The target is the Torsin-1A C-terminal domain-containing protein from Echinacea.

Target sequence: MWGVALYGVFFMLCCGTIECCWRGSRNDPQIEYKPQQPQQRQPPPDPPKPNYQHEYKPNLDALADAFEDHLFGQPLAYMTVLGAIDGHVTNPNPPKPLVLSLHGPAGTGKNHISRLVVENLYTNGMKSGCVTVKMSTLDFPHHEHLYQYKEELVPFIKTKVSECHNHLFIFDEVENMPPGLLDSMRSFLDHNTKVDGVDYRKVIVIFRSNLAAQAINKHLMESYEKGIAREDIMSVDMERIISNEVSGKSDAGFNKARIIDSHLVSHFIPFFPLELSHVRQCIQAEFKDRGEASNSISEDEVLAKLQFDGPNGSRVFAVKGCKNVAEKVNIILYKIKNKDRKRRNNMRSEL

Starting minibinder sequence: MRRSSSRAIARLLAAFLSILREVLSAMRSARRSGSSRSRRRSRRVRRRARYFLYFLFNAEDNGDPDYARAKQRLIYILIKLIRRLRRAS

Co-folded model of the target and the binder:
Amino acid sequence: MWGVALYGVFFMLCCGTIECCWRGSRNDPQIEYKPQQPQQRQPPPDPPKPNYQHEYKPNLDALADAFEDHLFGQPLAYMTVLGAIDGHVTNPNPPKPLVLSLHGPAGTGKNHISRLVVENLYTNGMKSGCVTVKMSTLDFPHHEHLYQYKEELVPFIKTKVSECHNHLFIFDEVENMPPGLLDSMRSFLDHNTKVDGVDYRKVIVIFRSNLAAQAINKHLMESYEKGIAREDIMSVDMERIISNEVSGKSDAGFNKARIIDSHLVSHFIPFFPLELSHVRQCIQAEFKDRGEASNSISEDEVLAKLQFDGPNGSRVFAVKGCKNVAEKVNIILYKIKNKDRKRRNNMRSEL
Amino acid sequence: MRRSSSRAIARLLAAFLSILREVLSAMRSARRSGSSRSRRRSRRVRRRARYFLYFLFNAEDNGDPDYARAKQRLIYILIKLIRRLRRAS
Repeated sequence: MWGVALYGVFFMLCCGTIECCWRGSRNDPQIEYKPQQPQQRQPPPDPPKPNYQHEYKPNLDALADAFEDHLFGQPLAYMTVLGAIDGHVTNPNPPKPLVLSLHGPAGTGKNHISRLVVENLYTNGMKSGCVTVKMSTLDFPHHEHLYQYKEELVPFIKTKVSECHNHLFIFDEVENMPPGLLDSMRSFLDHNTKVDGVDYRKVIVIFRSNLAAQAINKHLMESYEKGIAREDIMSVDMERIISNEVSGKSDAGFNKARIIDSHLVSHFIPFFPLELSHVRQCIQAEFKDRGEASNSISEDEVLAKLQFDGPNGSRVFAVKGCKNVAEKVNIILYKIKNKDRKRRNNMRSEL
Repeated sequence: MRRSSSRAIARLLAAFLSILREVLSAMRSARRSGSSRSRRRSRRVRRRARYFLYFLFNAEDNGDPDYARAKQRLIYILIKLIRRLRRAS
């Protein structure tokens, strides 16, 4: 219904008024002027639909470099997201949309990996007309409006995919969305060649949730007790764990209706809590991104400004992952540069 | 380990070793020369490696944990090898 508002204005403003009120020398034969009646004029043509397809410019090599340089401590996410994106993007005829569901505690990189993917698939990054972000607390705050949200979501997705066939949708905070809302997307995410004349098979959907975070952390701890490193934890086991939590089958006491139909999800991807060594890698990457060198001393100073916790009061896992690393690196760099200036000033004054 | 599982894993490893040999040879060639022939070879080897990566990602393991573990390790290694060959070129 794109052009309805435009035609309303035209209809009400009928050129020079409603009518037709030319009252001058009416004793002469009147010019055969009839008011331009809105129903006799053709409305202006609808504006051209937006087209953002040109913004889709995947650079899979740059994506791989970004993951290696900036994604630390998440070997299953590294492997699965990179492989799934590469396979989907390089297939000229994918059988269905790629649906990735990212699960884990806050600050472990779910937002970060999403940004790396978007920045390396679309020229305008997160601002691209090919990218949509929906957040439960902003876009779907009232669960009592479920029916209305379903009615609005379906045409919205159709419009966005019509504007860019390689559209990427991010649904964040899905544990807070009205139960059953995302099920309305079933016809778009299944093995259909076209739905209502639109082909959805090249679409990518990313779900992000803290759901299953406790189960993920528990499995990591049990694996470590058995001497199994996070790199050796099996994706199939984590997918089972996460899928059970999503479907409401967890014996952890979740009493939630099904939030995401697990049959629509291509991959369930765990994000593990980050350890000190992983946060050190984030610190090193942050210095490098600024053109600065780090060493064990400056890295330890940044680590000292971050919080760690763990079992029995141990300090094994970063409480907020790498979330605040950039801010703490700013402080340490300022401190180093001030110290260098004072040294140079002191040396000049002392001769 | 079951006999059929051992044979399936051996076939995965043989395919991987074949690709690994090509990757290492292409990396040596790229270091000696930045020629168009060397860059063509690198692209060809990377394309073959990506095809094997796609196969690994979609291969069914039929509930065999040893096969699943072998796949996961090879996927991880192969992603890193493809990146290293590209950067050497």

Every structure and binding effect described here was computed, so however plausible they seem, none has been measured.

## Round 1: position 86

We begin with the starting design as the reference, and with a substitution on the binder's third helix: R to V at position 86. The arginine lay against the target's D61, hydrogen-bonded to its backbone, and formed salt bridges with D61 and D65.

Predicted affinity was lower. Valine still touched D61, but the hydrogen bond and salt bridges were gone. A short, uncharged side chain probably had too little to offer this acidic patch.

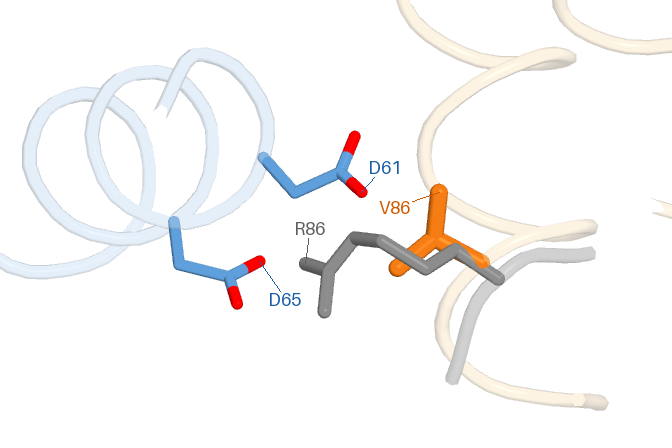
R to V at binder position 86 beside the target's D61 and D65, with the old side chain in gray, the new one in orange and target residues in blue. Dashes in these pictures mark polar contacts in a single prediction; only those that persist from model to model count as bonds in the text.

## Round 2: positions 50 and 86

Next came R to K at position 50, on the second helix, together with R to K at position 86. R50 had paired with the target's D61 and D86, and R86 with its D61 and D65.

The variant underperformed in silico. K50 kept only the salt bridge to D86, while K86 kept D61 but lost D65 and the backbone hydrogen bond. Lysine preserves the charge, but arginine's broad guanidinium group spans neighboring acids more easily. That may explain the loss, though we cannot divide it between the substitutions.

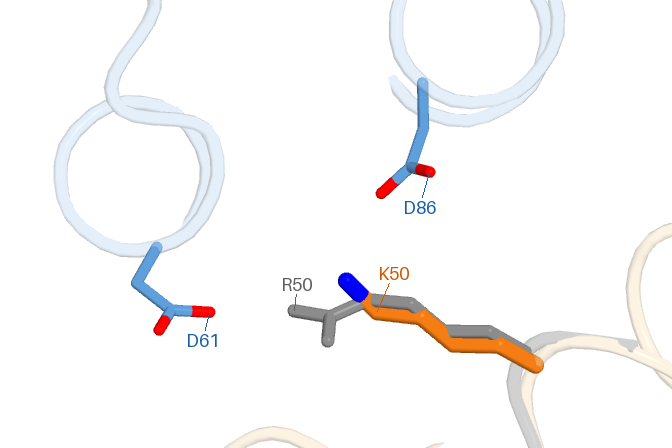
R to K at binder position 50, with the target's D61 and D86.

## Round 3: position 87

Here the substitution was R to S at position 87, where the arginine formed a salt bridge with the target's D65.

This design was predicted to bind worse. Serine made no lasting contact, and the binder's R73 and R83 lost salt bridges to the target's D232 and D69. Some new packing along the second helix evidently did not compensate. Serine likely lacked the reach and charge this site called for.

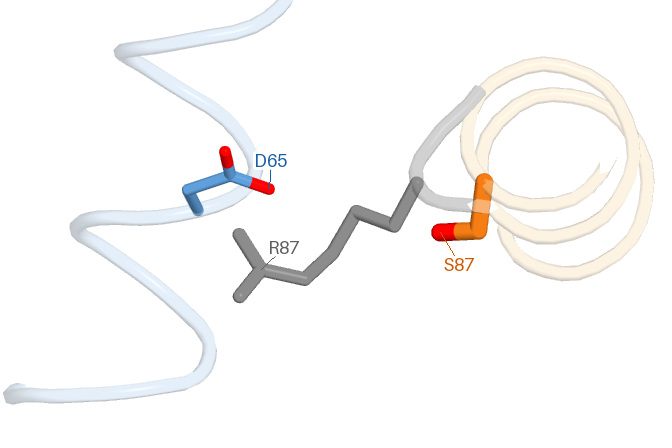
R to S at binder position 87, with the target's D65.

## Round 4: position 86

Now consider R to K at position 86 on its own, again replacing the arginine that engaged the target's D61 and D65.

The result was a lower predicted affinity. Lysine rested against D61 with neither a salt bridge nor the backbone hydrogen bond, and the binder's R83 traded its pairing with the target's D69 for E68. Positive charge alone apparently could not stand in for arginine's shape and hydrogen bonding.

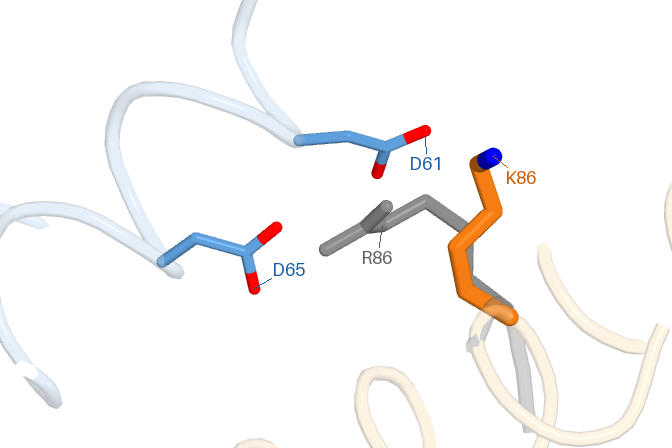
R to K at binder position 86, with the target's D61 and D65.

## Round 5: positions 79, 80 and 86

This round combined I to F at position 79, K to L at position 80 and R to K at position 86. I79 had nestled against the target's Y78, M79 and L82, K80 had paired with E68, and R86 with D61 and D65.

Together they underperformed the reference in silico. F79 met the same hydrophobic partners, but L80 made no stable contact. K86 shifted to D65 and D69, while the binder's R83 lost its salt bridges to those acids. Disrupted charge pairing was a plausible cause, and the phenylalanine could not be judged separately.

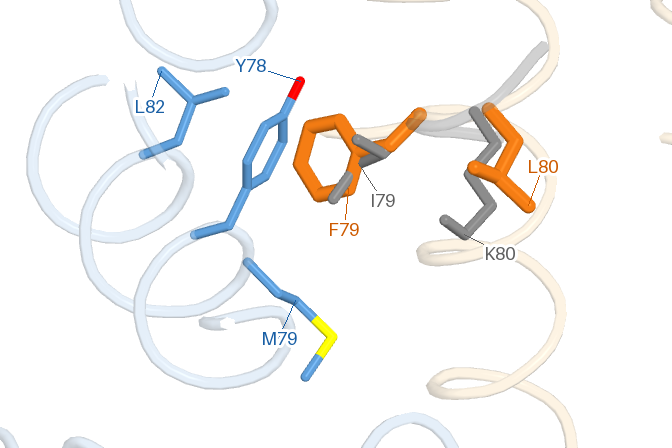
I to F at binder position 79 and K to L at position 80, with the old binder overlaid on the new pose and the target's Y78, M79 and L82 drawn.

## Round 6: position 86

What about R to W at position 86? Once more, the arginine's bonds to the target's D61 and D65 were at stake.

Predicted affinity was essentially unchanged, and the reference stayed. Tryptophan lay across D61, A62 and D65, while the binder's R46 and R87 gained salt bridges to D61 and D69. Broad packing, helped by those other arginines, may have made up for the missing charge in a way valine had not.

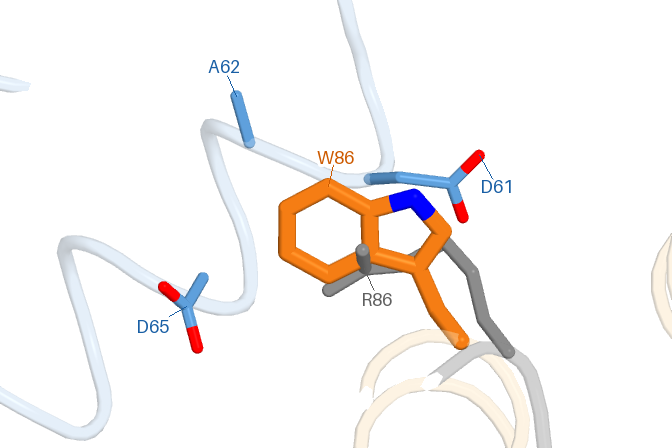
R to W at binder position 86, with the target's D61, A62 and D65.

## Round 7: positions 57, 68 and 79

The substitutions were F to Y at position 57, A to L at position 68 and I to V at position 79. F57 had rested on the target's G83, A68 had just grazed M234, and I79 had contacted Y78, M79 and L82.

The combination was predicted to bind far worse. No reliable binding arrangement emerged, so there were no new contacts to interpret. Leucine might have crowded the interface, or valine left a gap, but no single substitution could be blamed.

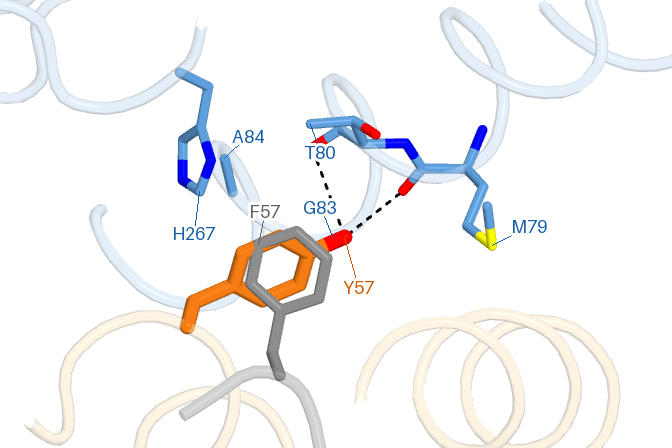
F to Y at binder position 57, with the target's M79, T80, G83, A84 and H267.

## Round 8: positions 57 and 65

F to Y at position 57 was then paired with P to R at position 65, on the third helix. F57 had lain on the target's G83, whereas P65 had no persistent contact.

Predicted affinity was higher, and this design became the reference with both substitutions. Y57 stayed on G83 and added a hydrogen bond to the backbone of the target's M79. R65 reached M234 and formed a salt bridge with D237. Either the new hydroxyl or the new charge could have helped, and this round did not separate them.

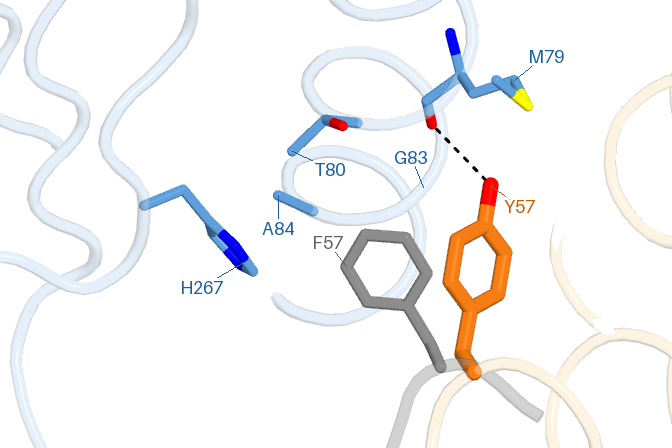
F to Y at binder position 57, shown among the target's M79, T80, G83, A84 and H267.

## Round 9: position 83

We turn to R to H at position 83. This arginine had leaned on the target's E68 and formed salt bridges with D65 and D69.

The variant outperformed the reference in silico, so H83 was carried forward. Histidine hydrogen-bonded to D65 and sat against D65 and E68, while the binder's R87 picked up D69. Notice that this acid still had a partner. A compact polar ring may have fitted better here and eased crowding among the binder's positive side chains.

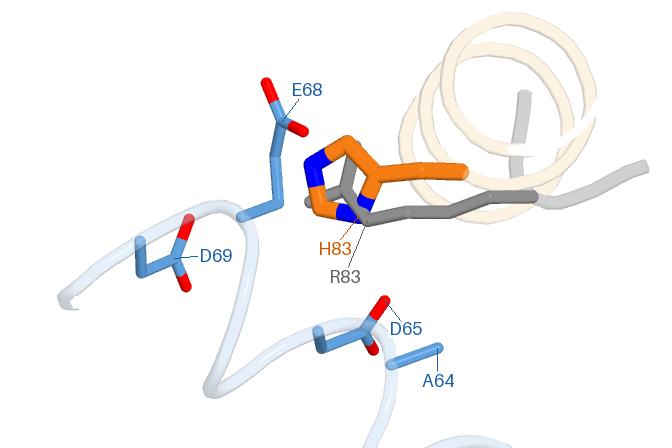
R to H at binder position 83, with the target's A64, D65, E68 and D69.

## Round 10: positions 30 and 75

This round brought A to V at position 30, on the first helix, and I to Y at position 75, on the third. A30 had no regular contact with the target, and I75 touched its M79.

The pair was predicted to bind worse. V30 remained out of contact, while Y75 kept M79 and hydrogen-bonded to the backbone of G83. The binder's Y57 lost its bond to M79 and engaged A84 and H267, and the binder's I79 also lost touch with M79. The larger ring may have displaced its neighbors, although an effect of valine on the fold could not be excluded.

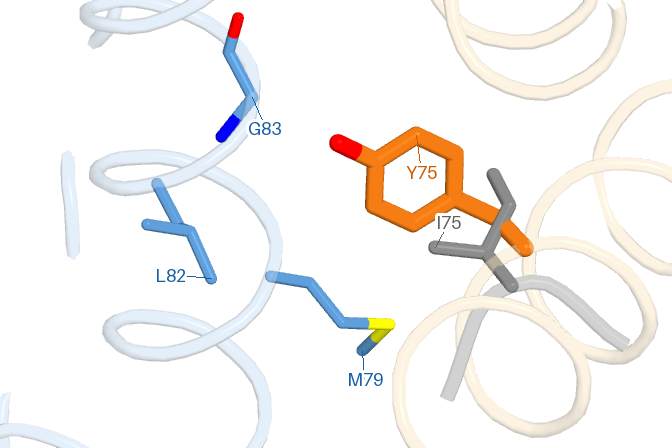
I to Y at binder position 75, with the target's M79, L82 and G83.

## Round 11: position 57

Next was Y to F at position 57, alone. The tyrosine had rested on the target's G83 and hydrogen-bonded to the backbone of M79.

Predicted affinity was much lower. Phenylalanine contacted T80 and G83 but could not make the hydrogen bond, and the binder's R65 now sat near the target's similarly charged R240. The hydroxyl therefore seemed important in this particular background, though the contacts did not fully explain so large a drop.

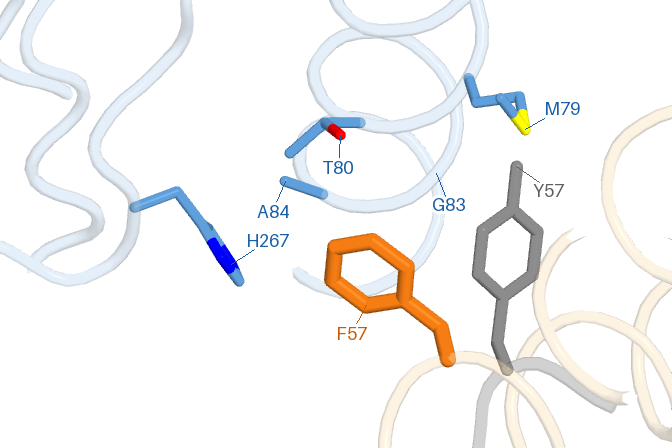
Y to F at binder position 57, with the target's M79, T80, G83, A84 and H267.

## Round 12: positions 54, 57 and 79

Here Y to Q at position 54 and I to L at position 79 accompanied Y to F at position 57. In the reference, Y54 had no consistent contact, Y57 engaged the target's M79 and G83, and I79 touched Y78, M79 and L82.

This design was predicted to bind better and became the reference, keeping all three substitutions. Q54 hydrogen-bonded to the backbone of G83, F57 spread across T80, G83, A84 and H267, and L79 retained Y78 and M79. The binder's R46 and R50 gained salt bridges to the target's D61 and D86.

So a substitution that was costly alone was accommodated in company. Perhaps glutamine supplied a replacement backbone anchor while the ring settled more fully, but no variant isolated its contribution from leucine's.

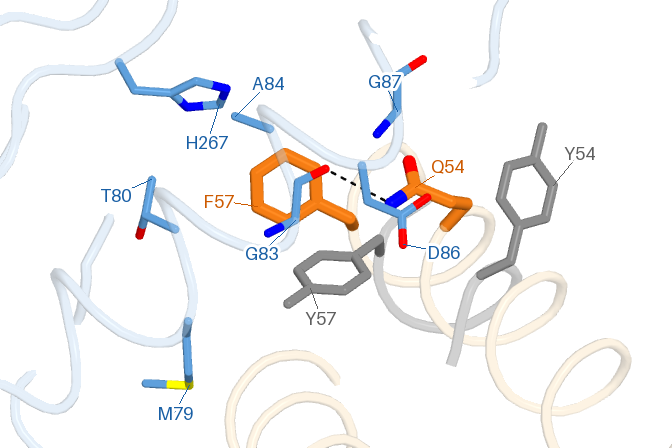
Y to F at binder position 57 and Y to Q at position 54, with the target's M79, T80, G83, A84, D86, G87 and H267.

## Round 13: positions 80 and 86

K to D at position 80 came with R to H at position 86. K80 had formed a salt bridge with the target's E68, and R86 with D61 and D65.

In silico, the variant underperformed. D80 put a negative charge beside E68, and H86 touched D61 and hydrogen-bonded to D65 without salt bridges. Farther along, the binder lost contacts with the target's E231 and D232. Repulsion and weaker charge pairing probably contributed, in unknown proportions.

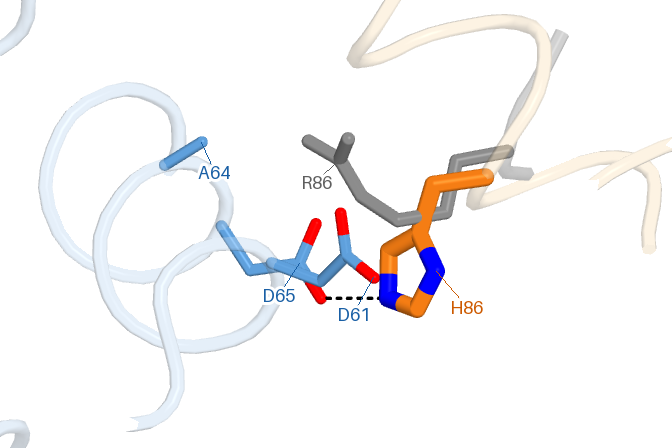
R to H at binder position 86, with the target's D61, A64 and D65.

## Round 14: position 17

On the first helix, the substitution was L to R at position 17. The leucine had no sustained contact with the target.

Predicted affinity stayed about level, and the substitution was not kept. Arginine made no lasting contact either, so its charge was presumably too remote to matter.

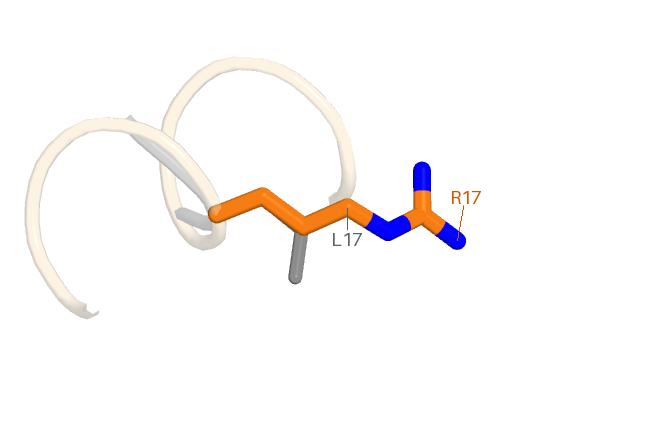
L to R at binder position 17, with no target residue near enough to draw.

## Round 15: positions 54, 68 and 72

This round combined Q to E at position 54, A to V at position 68 and Q to F at position 72. Q54 had bonded to the backbone of the target's G83, and A68 had brushed M234. Q72 had rested on M79 and hydrogen-bonded to S235 and the backbones of E231, I233 and S235.

The design underperformed severely in silico, and its placement on the target was too uncertain to read contacts. Phenylalanine cannot reproduce glutamine's hydrogen bonds, glutamate's side chain cannot ordinarily donate one, and valine added bulk. Any of these could have been responsible.

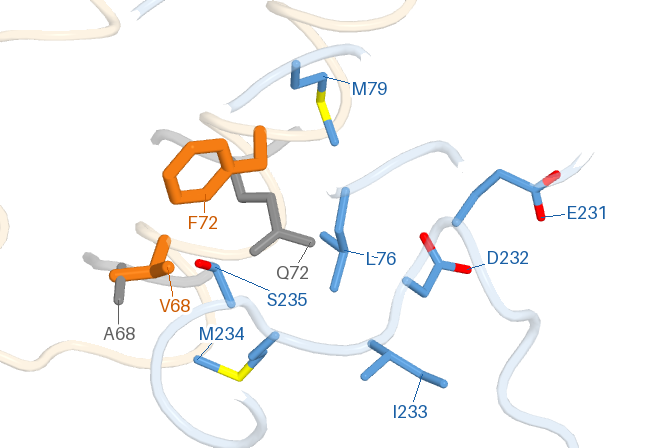
Q to F at binder position 72 and A to V at position 68, with the target's L76, M79 and E231 through S235.

## What the predictions favor

The best design came from round 12. It had a confidently modelled interface and was predicted to bind far better than the start. It carried Y to Q at position 54, P to R at position 65, I to L at position 79 and R to H at position 83, with position 57 back at phenylalanine.

Final minibinder sequence: MRRSSSRAIARLLAAFLSILREVLSAMRSARRSGSSRSRRRSRRVRRRARYFLQFLFNAEDNGDRDYARAKQRLIYILLKLIHRLRRAS

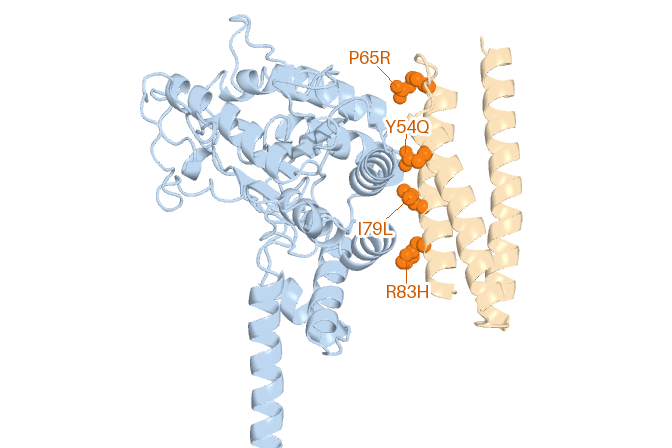
The whole final complex, with the target in pale blue, the binder in pale orange and side chains that differ from the start as orange spheres.

So what does this target want? Facing its acidic D61, D65, E68 and D69, the predictions favor arginine at binder positions 86 and 87, lysine at 80 and a compact polar histidine at 83. Tryptophan was also tolerated at 86. The binder's R46, R50, R65 and R73 extended the charge pairing to the target's D61, D86, D237 and D232, respectively.

Around the target's Y78 and M79, the predictions favor hydrophobic packing from binder I75, Y76 and L79. They also favor an aromatic ring at 57 over the target's G83, either tyrosine or, alongside Q54 and L79, phenylalanine. Glutamines at 54 and 72 supplied hydrogen bonds to the target's backbone.

The predictions argue against valine or lysine at 86, serine at 87, and removing the hydroxyl at 57 without accompanying changes. More tentatively, since these substitutions only came in combinations, they discourage losing the positive charge at 80, enlarging 68 or 75, and giving up the glutamines at 54 and 72.